Reading a minibinder interface on a Sphingomonas DUF2489 protein

A tyrosine flanked by arginines stands out on a helical face of the target, a DUF2489 domain-containing protein from Sphingomonas. The binder is an 84-residue minibinder. All structures here are computed, and every change in binding is a prediction, not a measurement.

Target sequence: MSELHDLHAQLLQMLDELEELTKRPSPDEAALASVRYRLTRTSSARRRLVDALCVECKRVLSEEDAASLYALHDTNTAAMTASSEHIVTWSLREIVKNWPGYCQASQALRGSMRAQIEAEKAVLYRHL

Starting binder: MDPLLRDVLATLLRRVRDRVRERGHSEDDEDEVLEVGREIIDENFDEFVEPIAGDPSGFNEWDRIMLRALLLDQVDAPIAQRLR

Predicted structure:
Amino acid sequence: MSELHDLHAQLLQMLDELEELTKRPSPDEAALASVRYRLTRTSSARRRLVDALCVECKRVLSEEDAASLYALHDTNTAAMTASSEHIVTWSLREIVKNWPGYCQASQALRGSMRAQIEAEKAVLYRHL
Amino acid sequence: MDPLLRDVLATLLRRVRDRVRERGHSEDDEDEVLEVGREIIDENFDEFVEPIAGDPSGFNEWDRIMLRALLLDQVDAPIAQRLR
Repeated sequence: MSELHDLHAQLLQMLDELEELTKRPSPDEAALASVRYRLTRTSSARRRLVDALCVECKRVLSEEDAASLYALHDTNTAAMTASSEHIVTWSLREIVKNWPGYCQASQALRGSMRAQIEAEKAVLYRHL
Repeated sequence: MDPLLRDVLATLLRRVRDRVRERGHSEDDEDEVLEVGREIIDENFDEFVEPIAGDPSGFNEWDRIMLRALLLDQVDAPIAQRLR
């Protein structure tokens, strides 16, 4: 089991935890603050590891494999931008003020995070 | 709760309470608590983040923005109210 496998597993568990919180009729502020923080911390660690792995792999790979790494880097950059915009938009005060809006935005971001994890599996796992 | 996060939050919240009191404000003044929280987090960001998120030298601008916002949420959350 590599570090990336571990980070992916942790992220999926945290995404499940956040999803369950968004199914409630009202926000649990303390639980949301905790899971959003842990998810962001772990996602940042994942991103840094993926960036490092992509740099290392580019030095030794075929032209075809390198193209996949460039595509993965581009999607990883877009995911970071979307996550940052989401976090800045949705302080706890904004979440409480507009719970349905947050739940919708959270669902969209969680979907993109799951898709990014699948893309990283498809490109990187065979090299781990 | 993650024990490292708990320790960082206890320190953060204690410093917030102390500064709010030093300025003569009530700890129930949510706007003042949040303003002081912003100050303390900005002044001590690496100290608060390193134990829970790792070496800050690896953080890009987006990491810092997100972690700052999420630390401020800890000051605003009901957990802070329970620590009174």

That tyrosine is the target's Tyr37. Residues below belong to the binder unless marked as the target's. Each variant is built on and compared with the incumbent, the best design so far.

Q: Does p.Ile52His reduce the binder's predicted affinity for the target?

A: No, it raises it. In a loop, Ile52 rests against target Tyr37 and hydrogen-bonds through its backbone to target Arg41. His52 keeps that bond, adds another to Arg41 and lies against it, plausibly because a polar ring can do both jobs. Leu67 also gains contact with target Thr40 and Arg41, although Phe59 and Asp63 lose target Arg48. This variant becomes the incumbent.

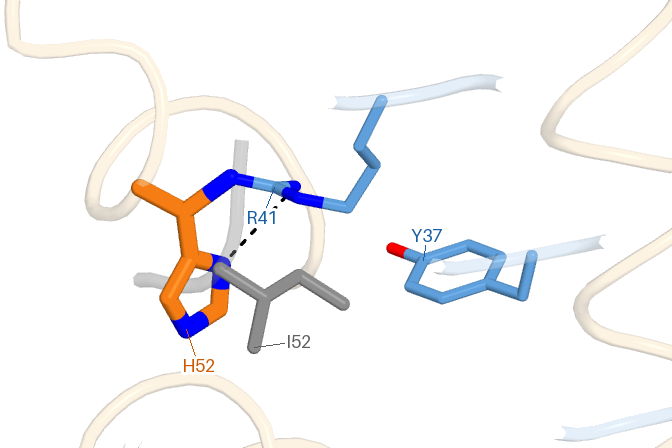
The p.Ile52His swap with target Tyr37 and Arg41; close-ups show the old side chain gray, the new one orange and target residues blue. These views use one predicted model apiece and draw its polar contacts as dashes; the text counts only contacts that most of the models share.

Q: What is your verdict on p.Trp62Ser with p.Gln74Ser: a help, a hindrance, or neither?

A: Neither, the prediction says. Both sit in helix 3. Ser62 keeps target Met80 but loses Ser84, while Ser74 gives up glutamine's backbone hydrogen bond to target Ala33 and only grazes it. Neither long side chain seems essential, and the incumbent stays.

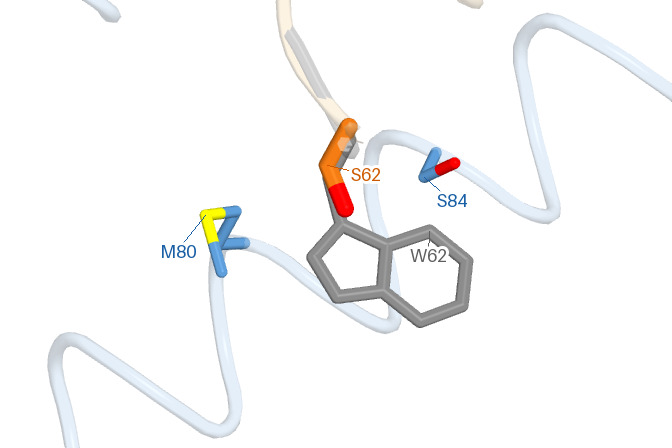
The p.Trp62Ser swap with target Met80 and Ser84.

Q: If p.Trp62Phe went into the binder, would the modelled complex be more or less stable?

A: About equally stable. Phenylalanine covers target Met80 and Ser84 as tryptophan does and adds Thr81, so either ring appears to serve. The swap is not kept.

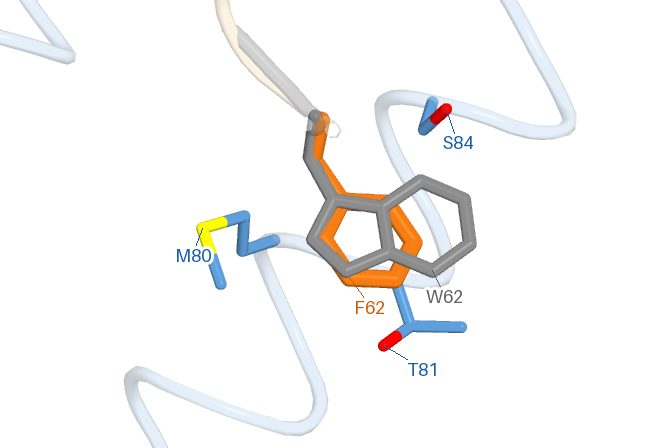
The p.Trp62Phe swap with target Met80, Thr81 and Ser84.

Q: What is p.Asp63Trp likely to do to binding?

A: It is predicted to diminish it greatly. Asp63, in helix 3, hydrogen-bonds to target Ser44 and forms a salt bridge with target Arg47. The bulky, uncharged tryptophan finds no lasting partner, and the binder docks differently.

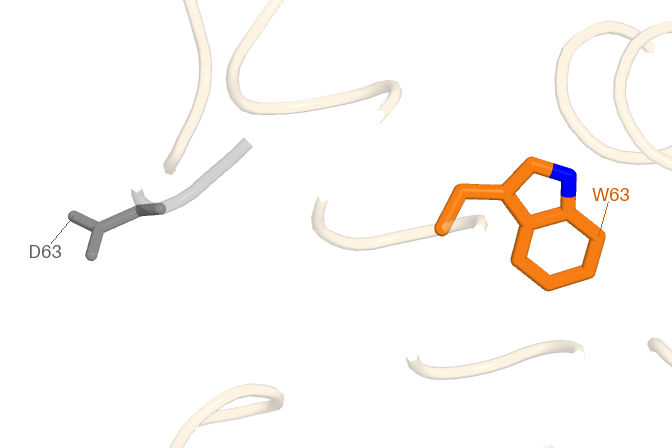
The p.Asp63Trp swap, with the old binder laid onto the new pose and no target residue near enough to draw.

Q: Which is predicted to bind more tightly, the p.Asp63Tyr variant or the incumbent?

A: The incumbent, by far. The variant cannot be placed reliably on the target, so its contacts are unknown. As with tryptophan, the likely problem is replacing a compact negative charge beside target Arg47 with a large ring.

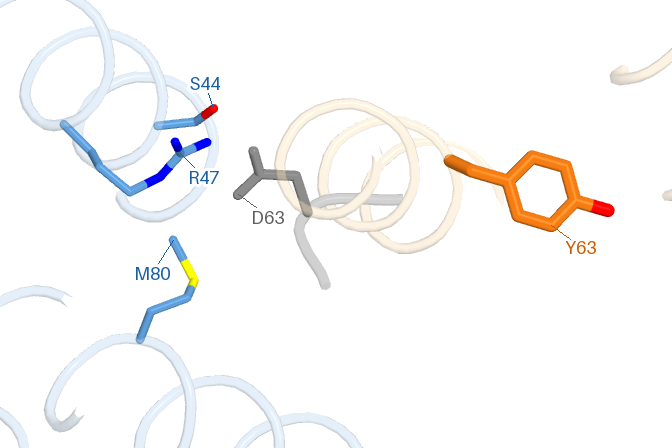
The p.Asp63Tyr variant laid onto the earlier design's pose, with target Ser44, Arg47 and Met80.

Q: Does p.Leu34Tyr reduce predicted affinity?

A: No, it leaves it about as is. Leu34, in helix 2, only brushes target Arg93. Tyrosine leans against it more fully, but that extra contact apparently adds little, and the incumbent stays.

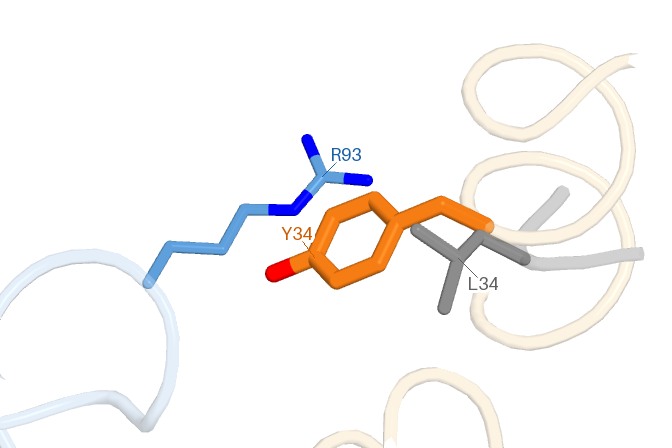
The p.Leu34Tyr swap with target Arg93.

Q: Is p.Trp62Phe with p.Arg68Lys a help, a hindrance, or neither?

A: A large predicted help. Phe62 still covers target Met80 and Ser84, and position 68, in helix 3, has no lasting target contact before or after. His52 trades its hydrogen bonds to target Arg41 for one to target Tyr37, and Phe59 regains target Arg48. Phe62 alone made little difference and Lys68 is untested alone, so the cause could be lysine or the pairing; the contacts do not settle it. Both swaps carry forward.

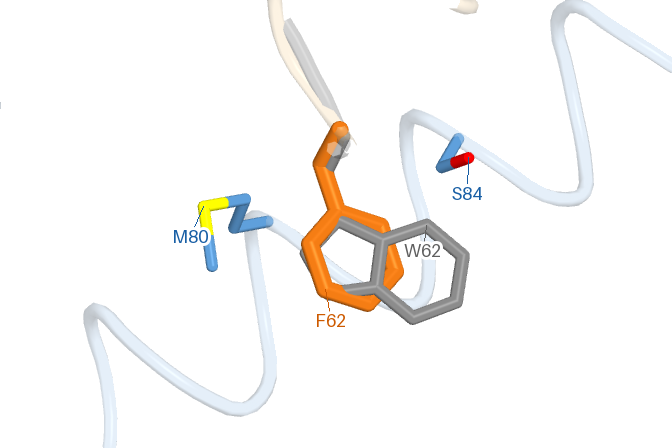
The p.Trp62Phe swap with target Met80 and Ser84.

Q: With p.Pro78Ala, would the modelled complex be more or less stable?

A: More stable. Neither residue holds on to the target, and Glu30 and Asp76 actually lose salt bridges to target Arg93, so contacts do not explain the gain. Alanine may simply suit helix 3 better, since proline lacks the backbone hydrogen a helix uses for bonding. Ala78 joins the incumbent.

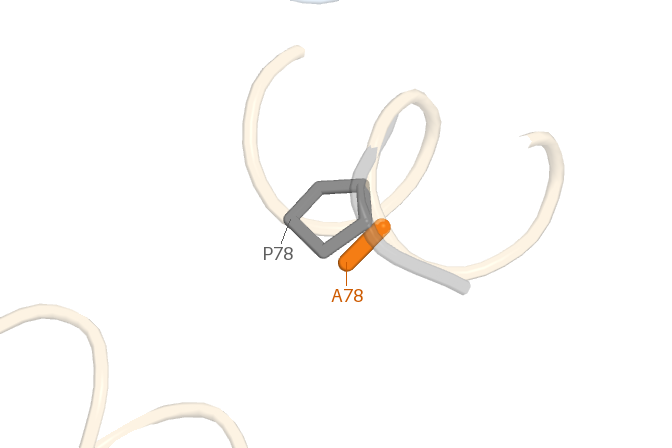
The p.Pro78Ala swap, with no target residue near enough to draw.

Q: What is p.Leu70Trp likely to do to binding?

A: Diminish it sharply, by prediction. Leu70, in helix 3, nestles among target Arg36, Tyr37, Thr40 and Ile87. Tryptophan retains only Tyr37 and adds a hydrogen bond to the backbone of target Ala33, while Leu67, Leu71 and Gln74 also lose contacts. The ring probably cannot fit the hollow that leucine fills.

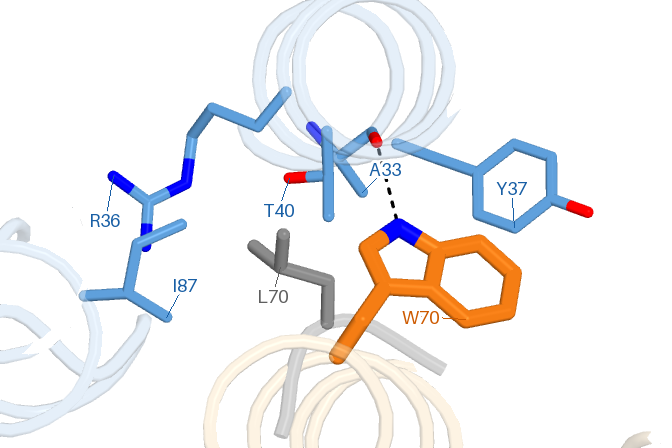
The p.Leu70Trp swap with target Ala33, Arg36, Tyr37, Thr40 and Ile87.

Q: Which is predicted to bind more tightly, the incumbent or the variant with p.Leu67Tyr and p.Asp76Ala?

A: The incumbent does. In helix 3, Leu67 touches target Tyr37, Thr40 and Arg41, and tyrosine loses Thr40. Ala76 meets target Leu92 just as aspartate does. A poorer fit at 67 is plausible, but the two swaps are not separated.

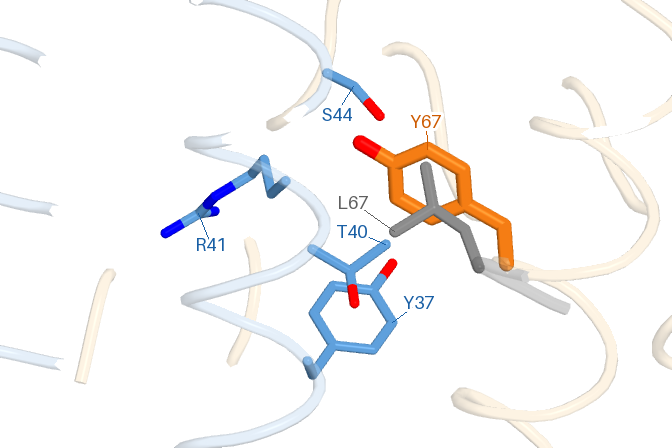
The p.Leu67Tyr swap with target Tyr37, Thr40, Arg41 and Ser44.

Q: Does p.Arg84Pro reduce predicted affinity?

A: No, it stays much the same. Proline removes the salt bridge from the binder's last residue to target Glu29. An ion pair on a loose tail may be worth little. The incumbent keeps Arg84.

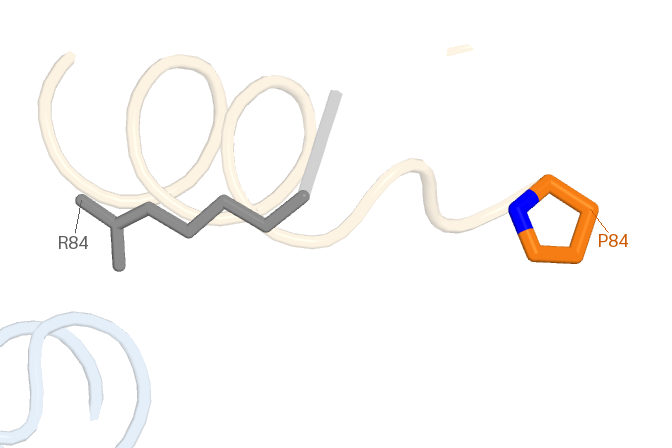
The p.Arg84Pro swap, with the old binder laid onto the new pose and no target residue near enough to draw.

Q: Your verdict on p.Phe62Trp with p.Leu70Ile: help, hindrance, or neither?

A: A serious predicted hindrance. Trp62 keeps the same partners, but Ile70 no longer reaches target Ile87; Met66 also loses target Thr40, and Leu67 loses target Tyr37. Isoleucine branches closer to the backbone and may fill the hollow poorly, though tryptophan could share the blame.

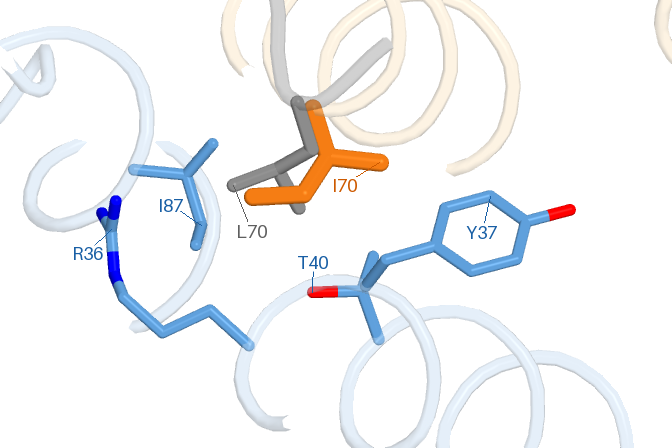
The p.Leu70Ile swap with target Arg36, Tyr37, Thr40 and Ile87.

Q: Would p.Leu67Asp make the modelled complex more or less stable?

A: Less stable. Aspartate keeps target Tyr37 but loses Thr40 and Arg41, and Asp2 loses its salt bridge to that arginine. Despite the positive charge nearby, this spot seems to prefer leucine's nonpolar shape.

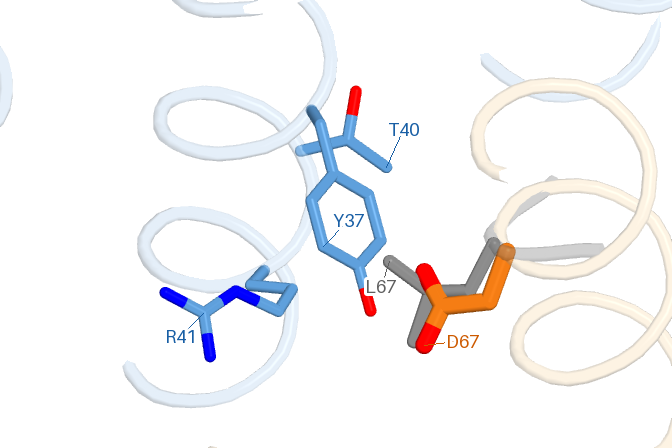
The p.Leu67Asp swap with target Tyr37, Thr40 and Arg41.

Q: What is p.Ala77Arg likely to do to binding?

A: The model expects it to diminish binding greatly. Ala77, in helix 3, lightly skims target Glu29, Ala30, Ala33 and Leu92. Arginine presses against target Ala30 and Leu92, while Gln74 loses target Ala33 and Asp76 shifts from target Leu92 to Arg93. The long side chain probably crowds a close approach.

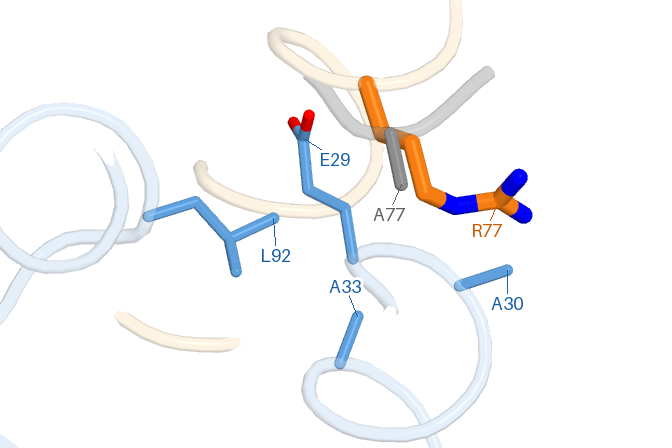
The p.Ala77Arg swap with target Glu29, Ala30, Ala33 and Leu92.

Q: Compare the incumbent with the variant carrying p.Phe59Val and p.Phe62His: which is predicted to bind more tightly?

A: The incumbent, by a wide margin. The loop residue Phe59 lies against target Arg48, which valine scarcely reaches. His62 keeps target Met80 and Ser84 and adds a hydrogen bond to the serine. Losing the ring at 59 may be the cost, but neither swap is tested alone.

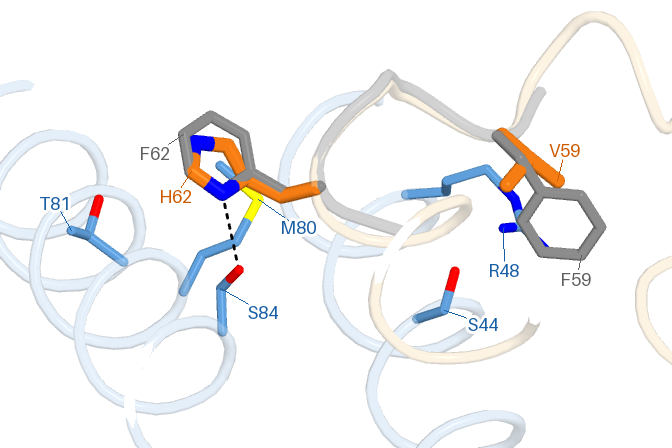
The p.Phe62His and p.Phe59Val swaps with target Ser44, Arg48, Met80, Thr81 and Ser84.

Q: Do p.Glu30Gln and p.Leu67Trp together reduce predicted affinity?

A: Yes, greatly. Position 30, in helix 2, only grazes target Arg93 either way. Trp67 keeps leucine's partners, but Ala53 loses target Arg41, Phe59 loses target Arg48, and Asp63 loses its hydrogen bond to target Ser44. The ring may push its neighbors away, although an effect of Gln30 cannot be excluded.

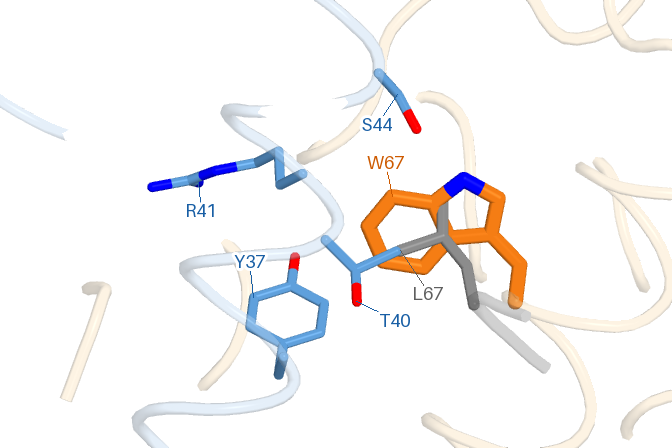
The p.Leu67Trp swap with target Tyr37, Thr40, Arg41 and Ser44.

Q: Is p.His52Ile with p.Phe62Tyr a help, a hindrance, or neither?

A: A large predicted hindrance. Ile52 gives up the hydrogen bond to target Tyr37 and the snug contact with target Arg41, though its backbone bonds to that arginine. Tyr62 adds target Thr81 to phenylalanine's partners. The loss agrees with histidine's earlier benefit, but tyrosine may contribute.

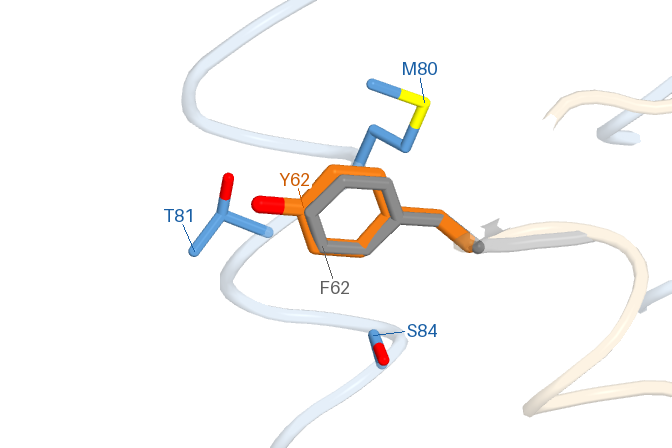
The p.Phe62Tyr swap with target Met80, Thr81 and Ser84.

Q: If p.Asp73Trp went in, would the modelled complex be more or less stable?

A: Much less stable. Asp73, in helix 3, forms a salt bridge with target Arg36 and a hydrogen bond to the backbone of target Leu92. Tryptophan rests against target Ser91 and Leu92 but loses both polar links, which added bulk apparently cannot replace.

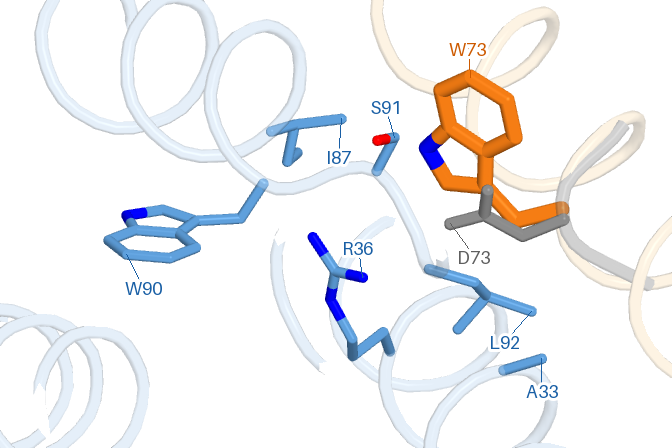
The p.Asp73Trp swap with target Ala33, Arg36, Ile87, Trp90, Ser91 and Leu92.

Q: What is p.Phe62Asp likely to do to binding?

A: Likely nothing much, by prediction. Aspartate still touches target Met80 and Ser84, suggesting that this position needs no aromatic ring. The incumbent stays.

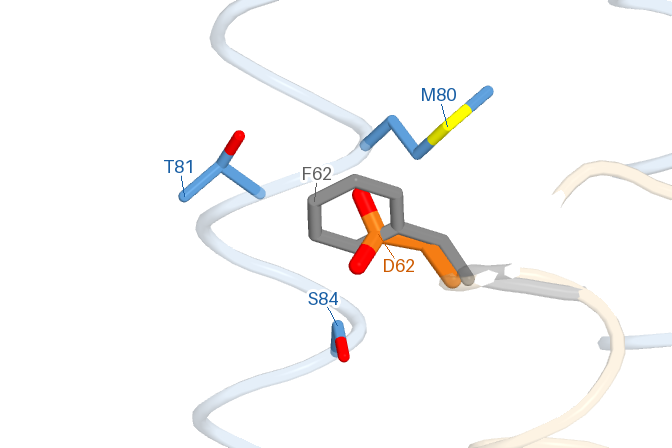
The p.Phe62Asp swap with target Met80, Thr81 and Ser84.

The best design overall carries p.Ile52His, p.Trp62Phe, p.Arg68Lys and p.Pro78Ala. It is predicted to bind far better than the starting binder, with a confidently modelled interface.

Final binder: MDPLLRDVLATLLRRVRDRVRERGHSEDDEDEVLEVGREIIDENFDEFVEPHAGDPSGFNEFDRIMLKALLLDQVDAAIAQRLR

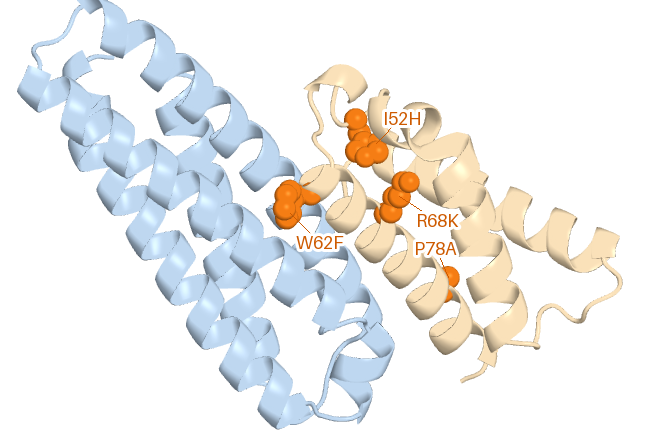
The whole final complex, with the target pale blue, the binder pale orange and side chains that differ from the start as orange spheres.

The predictions favor a binder whose helix 3 lays a nonpolar stripe between two aspartates. Leu67 and Leu70 fit around target Tyr37 and Thr40, with the untested Met66 alongside reaching target Ile87. Asp63 pairs with target Ser44 and Arg47, and Asp73 with target Arg36 and the Leu92 backbone. The adjoining loop does best with histidine at 52, beside target Tyr37 and Arg41, and perhaps a ring at 59 against target Arg48.

The predictions also favor small alanine at 77, alanine over proline at 78, and Lys68 together with Phe62, although the reasons for those last two gains are uncertain. Positions 34, 62 and 84 look comparatively tolerant. They argue against large rings at 63, 70 and 73, a negative charge at 67 and arginine at 77, and, less certainly, against rings at 67 and isoleucine at 70.